# Swaps in a minibinder against 8-oxo-dGTP diphosphatase

The target is 8-oxo-dGTP diphosphatase from Flavobacterium lacus.

Target sequence: MLNVTCAIILFQTKILVTQRSESMKLPLKWEFPGGKLEMGESEEACIIREIKEEINLNILPLKKLSNCIHDYGSFQINLIPFVAKHISGEIHLTEHKAYQLLDKKELLSLDWAEADLPIVEEFLKLEL

Starting binder sequence: SQAELLAAVRRLVRAVKRNADDRARARQILADFLREHGFTGLTDDQIDMILQLMLSADTDDDVDATTEGVADYLEINGLGPNH

A model of the two together, with the target as the first chain:
Amino acid sequence: MLNVTCAIILFQTKILVTQRSESMKLPLKWEFPGGKLEMGESEEACIIREIKEEINLNILPLKKLSNCIHDYGSFQINLIPFVAKHISGEIHLTEHKAYQLLDKKELLSLDWAEADLPIVEEFLKLEL
Amino acid sequence: SQAELLAAVRRLVRAVKRNADDRARARQILADFLREHGFTGLTDDQIDMILQLMLSADTDDDVDATTEGVADYLEINGLGPNH
């Protein structure tokens, strides 16, 4: 099972969402950005590193949400989600096709990757 | 109050940055702050994460954003997951 962090990034009053590229698995689906946990790395260190590498943002993880196990058939992933605050840096995508900055009420309008949907639903219930 | 916490965290960030060349001293300043304000629920990894964020703030805008972020973080996590 792969442990994969992801971040719901609070960019001022909006939520940052990213679109997977055509070359990725689940092409063009929308997701919360993140990446694989490395050996010896905490979950918070992982998501901070991945967001810096992929989007050029410095973030502070504020709250961990419920892990979401998703089965791709040949392997399983354990999604490890954080609500995080944008601290500094300007958005620059290195892997994703596109991004949007959305209000909470707009999140369900996207064509989400299936693994991310439970995380969207938990986030919509939060009062932060 | 929230305004009092924000002011205290701003002073903390500046004190930590004044000690950027002595990480052990900077960490102690943060640890003392956490104890003094009753934020006893953080792990060493969480403390080190906050410390690194404060040490990396370069501009006045970075300090302001860090102050707000750390204050939010402490309100959410400072007393631990079961409080």

All structures and binding effects here are computed estimates that only experiments could confirm.

## Design 1: A65E and Y73L

Is the predicted effect of the binder swaps A65E and Y73L on affinity enhancing, neutral or detrimental?

Result: Strongly detrimental, so the starting binder remains the incumbent, the best design so far. In the binder's fourth helix, A65 rests against target I87, and Y73 covers target L60, P61 and L62. With both replaced, no reliable bound structure emerges. Losing the broad aromatic ring may matter, but the paired swaps cannot be judged separately.

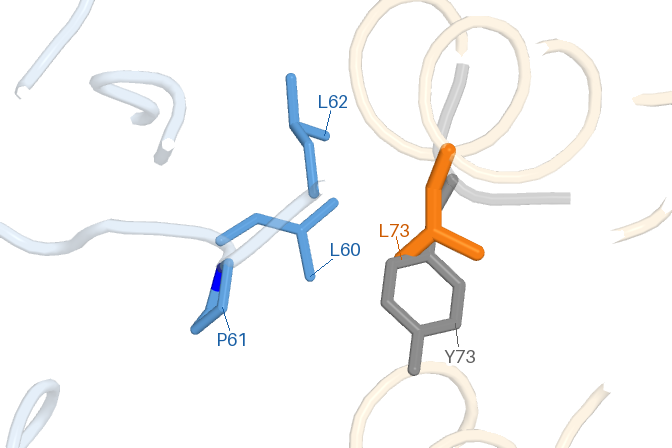
Y73L beside target L60, P61 and L62, with the old side chain in gray, the new one in orange and target residues in blue. Only one of the repeated predictions is pictured each time, with dashes for its possible hydrogen bonds; only those that persist from model to model count as bonds in the text.

## Design 2: I76L

Before I76L goes on an order sheet, is it predicted to hurt binding?

Result: Yes, predicted binding suffers badly, and the swap is dropped. Binder I76, in helix 4, sits against target L62, whereas the leucine makes no lasting contact. The two side chains are equal in size but branch differently, so shape may count here as well as hydrophobicity.

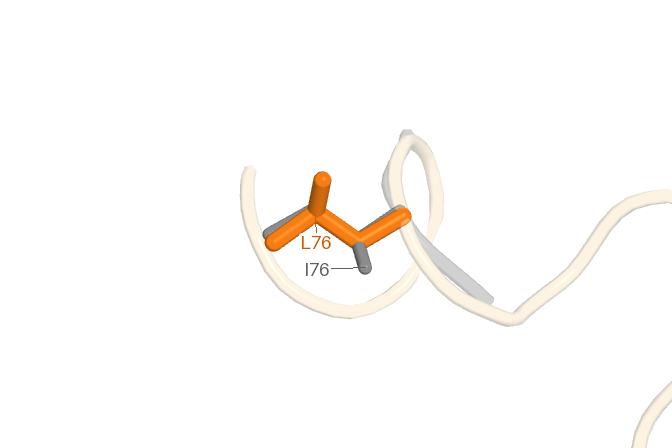
I76L, with the old binder laid onto the new pose and no target residue near enough to draw.

## Design 3: D72A and I76L

Which way does predicted affinity move with D72A and I76L?

Result: Sharply downward, and the incumbent stays. Alanine removes the salt bridge between binder D72, in helix 4, and target K85. This time binder L76 does reach target L62, yet the design still fares poorly. Since I76L is damaging alone, the cost of D72A is unclear.

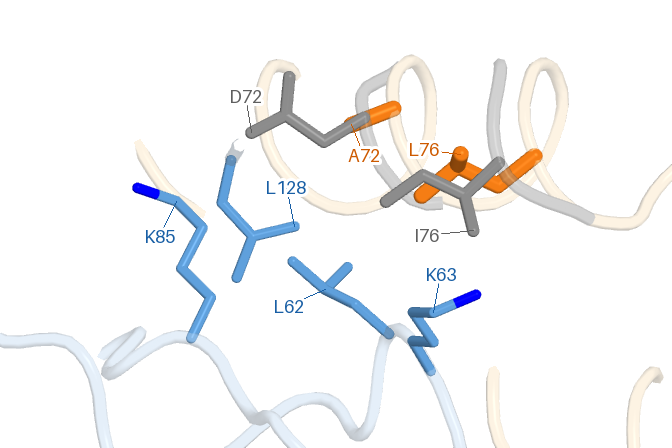
I76L and D72A with target L62, K63, K85 and L128.

## Design 4: A65F

How should A65F rank against the incumbent in predicted binding?

Result: Far below it. Like the alanine, binder F65 touches target I87, but binder M49 loses its contacts with target E44 and P61. The large, rigid ring may pry open another part of the interface.

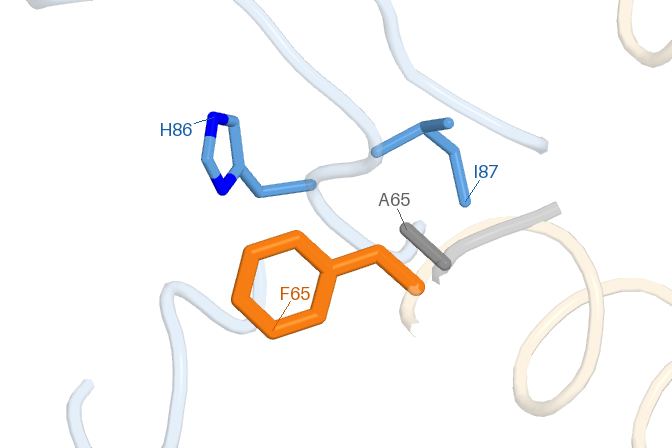
A65F beside target H86 and I87.

## Design 5: M49E and Y73N

Suppose the budget covers only variants predicted to improve binding. Does M49E with Y73N qualify?

Result: It doesn't; predicted binding falls steeply, with no dependable bound arrangement. In the incumbent, binder M49 in helix 3 lies against target E44, I48, L60 and P61, while binder Y73 covers target L60 through L62. The swaps put polar groups on a largely hydrophobic patch and an acid near target E44, and either could contribute.

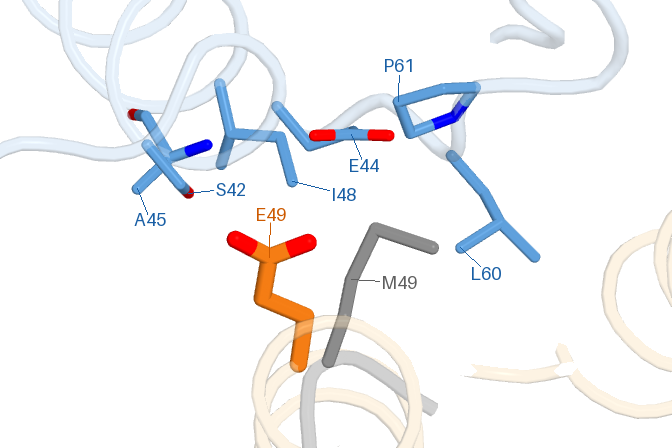
M49E with target S42, E44, A45, I48, L60 and P61.

## Design 6: D72N

Is D72N predicted to be enhancing, neutral or detrimental for affinity?

Result: Detrimental, and it is not kept. Asparagine resembles aspartate but has no charge, and the salt bridge to target K85 disappears. The binder shifts: its Q52 meets target A45 and I48, but its M49, L53 and Y73 lose target I48, I87 and P61, respectively. The bridge probably helps hold the starting pose.

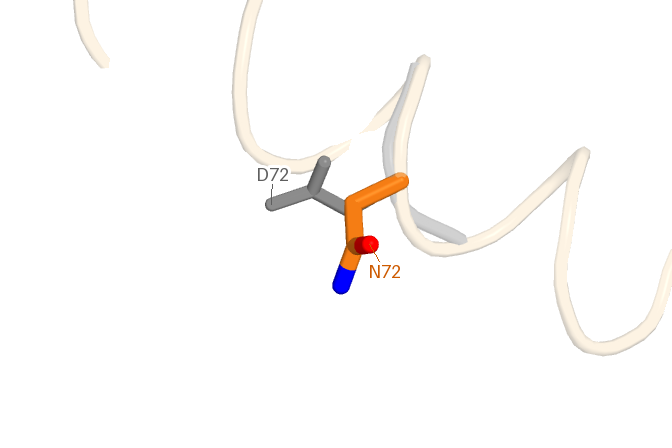
D72N, with the old binder laid onto the new pose and no target residue within drawing range.

## Design 7: D58E and D61K

Before ordering D58E with D61K, should we expect the pair to hurt binding?

Result: No, it is predicted to help, and this design becomes the incumbent. Binder position 58 lies in a loop and position 61 in helix 4. Neither holds a steady target contact before or after, so contacts do not explain the gain, and neither swap can take sole credit.

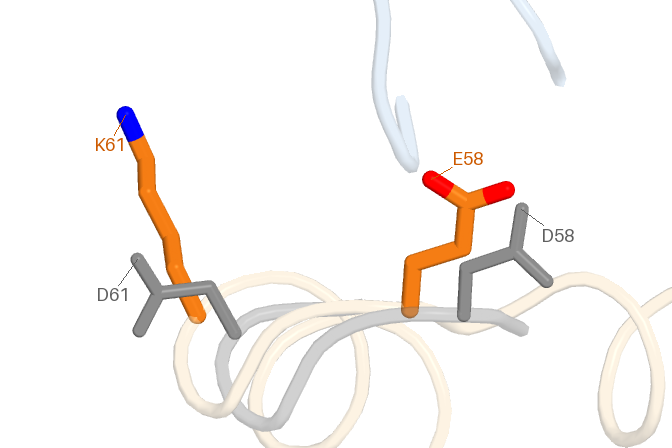
D58E and D61K, with no target residue close enough to show.

## Design 8: V63E and A65E

In which direction do V63E and A65E move predicted affinity?

Result: Essentially nowhere, so the incumbent stays. Binder position 63, in helix 4, remains clear of the target. Binder E65 keeps the contact with target I87 and forms a salt bridge with target K85, while binder D72 loses its own bridge to that lysine. One ion pair appears simply to replace another.

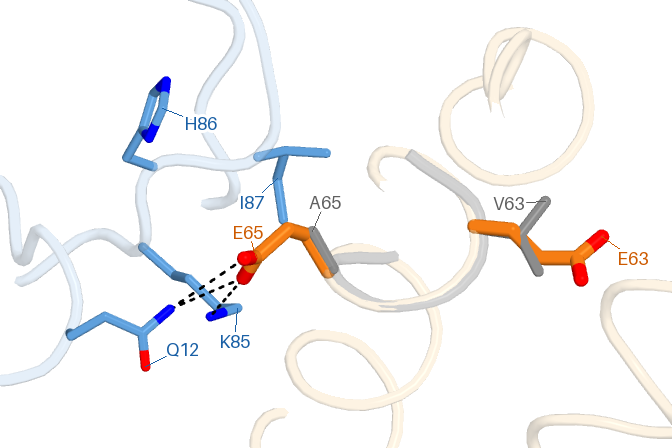
A65E and V63E with target Q12, K85, H86 and I87.

## Design 9: G69A

Where should G69A rank in predicted binding, relative to the incumbent?

Result: Below it. Binder G69, in helix 4, just grazes target L60, L62, K85 and I87. The added methyl group presses on target L60, and a salt bridge between binder E68 and target K85 is lost. Although alanine generally suits helices better, glycine may allow a closer approach here.

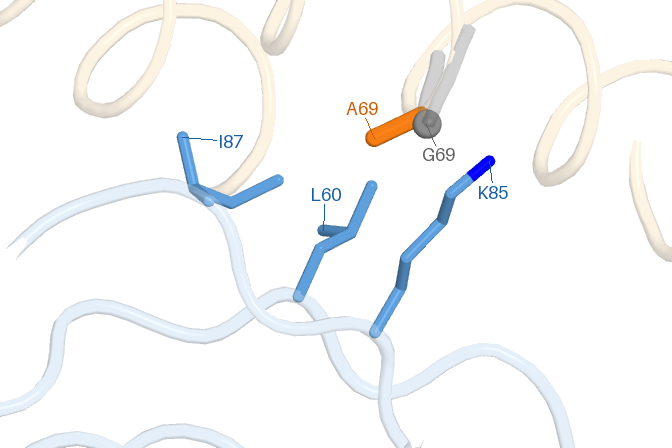
G69A facing target L60, K85 and I87.

## Design 10: M49G

If only predicted improvements earn a place in the budget, does M49G qualify?

Result: It qualifies; predicted binding rises greatly, and M49G joins D58E and D61K in the incumbent. Binder M49 rests on target I48, L60 and P61, whereas glycine only brushes target E44, A45 and I48.

The binder settles into a new pose, with its D48 against target S42 and its Q52 against target A45. There are apparent costs: binder E68 and D72 lose their bridges to target K85, binder Y73 leaves target P61, and binder D45 approaches the like-charged target E43. Removing the side chain plausibly lets helix 3 sit closer to the target helix, outweighing those costs.

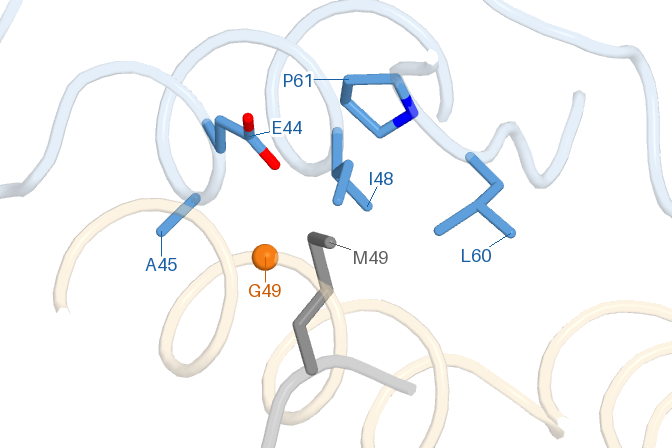
M49G with target E44, A45, I48, L60 and P61.

## Design 11: Q46F and Y73R

Classify the predicted effect of Q46F with Y73R: enhancing, neutral or detrimental?

Result: Detrimental, and neither swap is kept. Binder position 46, in helix 3, only skims target E44 with either residue. Binder R73 retains the tyrosine's contact with target L60, adds a salt bridge to target E44, and both touches target P61 and hydrogen-bonds to its backbone. Other contacts form too, though binder S56 loses its hydrogen bond to target N58. The added contacts do not explain the decline, but stripping water from a charged group may cost more than they repay.

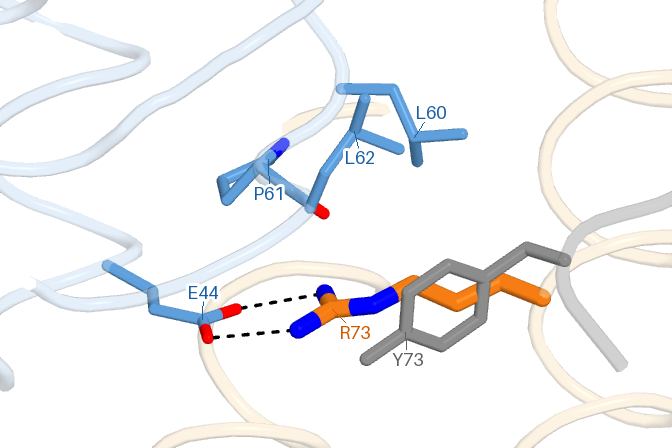
Y73R with target E44, L60, P61 and L62.

## Design 12: A65I

Before A65I is ordered, is it expected to hurt binding?

Result: Yes, predicted binding suffers severely, so the alanine stays. Binder A65 fits against target I87, but isoleucine yields no trustworthy complex. As with phenylalanine, hydrophobic bulk seems hard to accommodate. The glutamate tolerated in design 8 may differ because it can bend toward target K85.

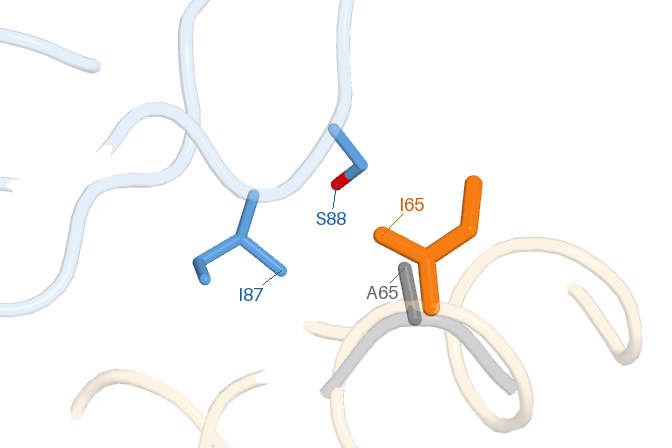
A65I beside target I87 and S88.

## Design 13: Q46R and L53I

Which way does predicted affinity go with Q46R and L53I?

Result: Steeply downward, with no convincing pose, and both swaps are dropped. Binder Q46 hardly reaches target E44, while binder L53, in helix 3, nestles among target N58, L60 and I87. Branching nearer the backbone could spoil that fit, though the arginine may also be responsible.

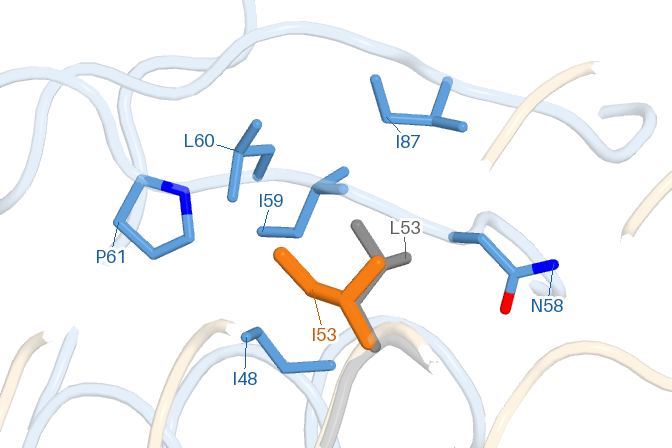
L53I, laid onto the earlier design's pose, with target I48, N58, I59, L60, P61 and I87.

## Design 14: L53F and A65L

How should L53F with A65L rank against the incumbent in predicted binding?

Result: Far below it. Binder F53 keeps the leucine's partners and adds target I59, while binder position 65 moves from target I87 to S88. Enlarging two residues that share target I87 may overcrowd the site. That would fit the other large hydrophobic swaps at position 65, but neither change is isolated here.

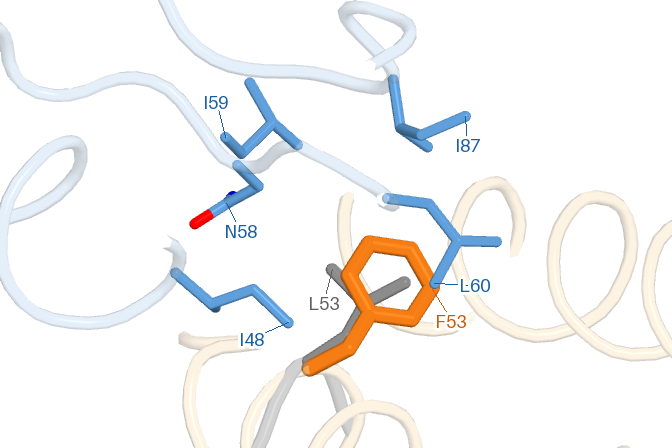
L53F among target I48, N58, I59, L60 and I87.

## Design 15: D72E

With funds only for predicted gains in binding, does D72E qualify?

Result: It doesn't; predicted binding is about flat, and the incumbent stays. In the current pose, binder D72 scarcely reaches target K85. The longer glutamate restores the salt bridge to no clear benefit, suggesting that this ion pair matters less than it did in the starting pose.

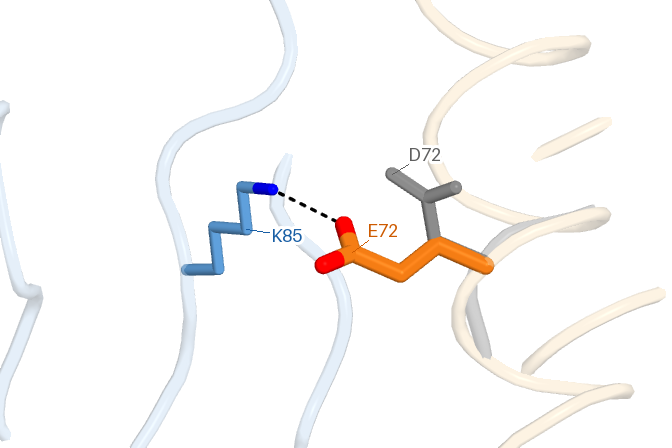
D72E with target K85.

## Design 16: D45F and Q52R

Are D45F and Q52R together predicted to be enhancing, neutral or detrimental?

Result: Strongly detrimental, leaving no credible bound structure and the incumbent unchanged. Both positions lie in binder helix 3. Binder D45 hydrogen-bonds to the backbone of target E43 and E44, despite their like charges, and binder Q52 lies against target A45 and I48. Phenylalanine cannot make those hydrogen bonds, and arginine brings charge to a hydrophobic contact. Either could account for the loss.

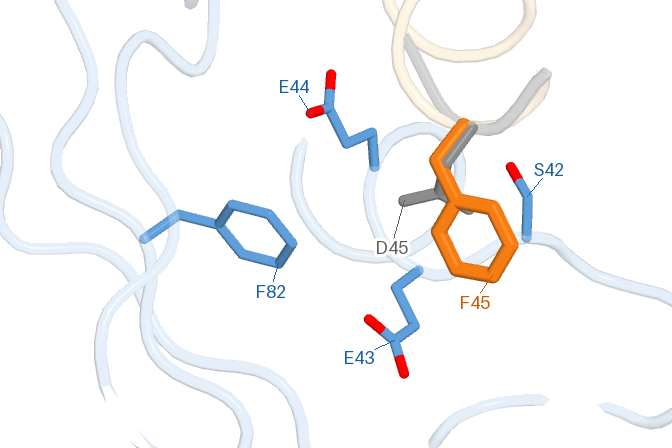
D45F, laid onto the earlier design's pose, with target S42, E43, E44 and F82.

## Design 17: G49Q

Before G49Q goes on order, is it predicted to hurt binding?

Result: Yes, and heavily, so glycine stays. Binder Q49 makes only glancing contact with target E44, I48, L60 and P61, but the pose changes. Starting contacts return, with binder D72 bridging to target K85 and binder I76 and N77 meeting target L62. Binder D48 and Q52 lose target S42 and A45, respectively. A side chain at position 49 apparently pushes the binder back toward its earlier arrangement.

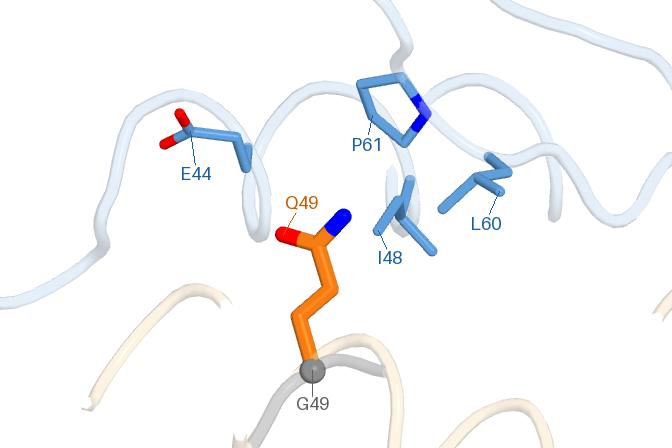
G49Q, with the old binder laid onto the new pose, near target E44, I48, L60 and P61.

## Design 18: D45S and G49N

Where does predicted affinity move with D45S and G49N?

Result: Far downward, and neither swap is kept. Binder S45 hydrogen-bonds to target S42 in place of the backbone of target E43 and E44, and binder N49 presses on target I48. The pose shifts, bringing binder Q46 and Y73 to target E44 and binder D72 to target K85. However, binder D48 leaves target S42, and binder Q52 leaves target A45 and I48. Crowding at position 49 is again plausible, although the lost backbone bonds may share the blame.

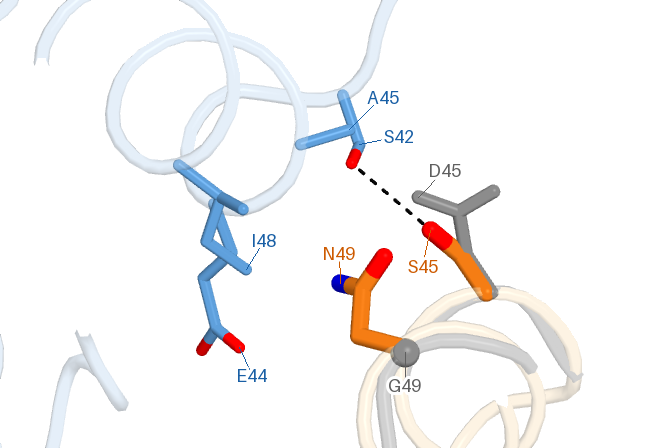
D45S and G49N, with the old binder laid onto the new pose, near target S42, E44, A45 and I48.

## The final design

The best design overall is design 10, which carries M49G, D58E and D61K. It is predicted to bind far better than the starting binder, and its interface is modelled with confidence.

Final binder sequence: SQAELLAAVRRLVRAVKRNADDRARARQILADFLREHGFTGLTDDQIDGILQLMLSAETDKDVDATTEGVADYLEINGLGPNH

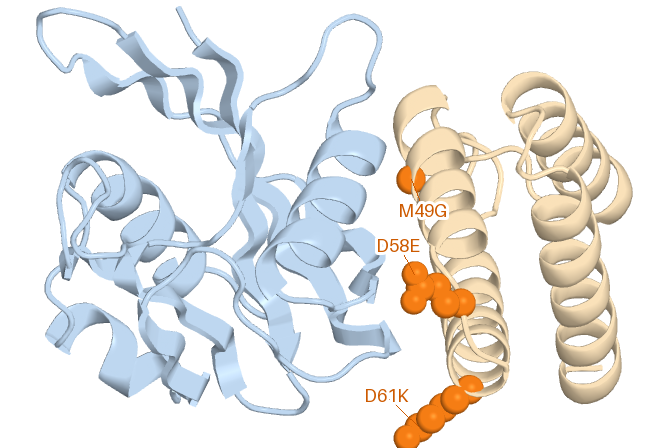
The final complex, with the target in pale blue, the binder in pale orange and the side chains that differ from the start as orange spheres.

## What this target wants from a binder

The predictions favor a close fit against the target's hydrophobic patch of A45, I48, L60 and I87. In the binder, Q52 covers target A45 and I48, L53 meets target N58, L60 and I87, A65 touches target I87, and Y73 rests on target L60. Leucine at 53 and tyrosine at 73 are the safest choices, although their replacements appear only in paired swaps. Small residues matter too: the models prefer glycine at binder positions 49 and 69, with alanine at 65.

Polar binder residues line the edges. D45 hydrogen-bonds to the backbone of target E43 and E44, D48 touches target S42, and S56 and D62 hydrogen-bond to target N58 and S88, respectively. Binder E58 forms a salt bridge with target K52 in the final model, though that contact is not evident when the swap first appears.

The predictions argue against restoring a side chain at binder position 49 or adding hydrophobic bulk at 65. In the starting pose, they also disfavor leucine at binder position 76 and loss of the charge at 72. New salt bridges to target K85 or E44 bring no predicted gain in these designs, while the largest gain comes from removing a side chain.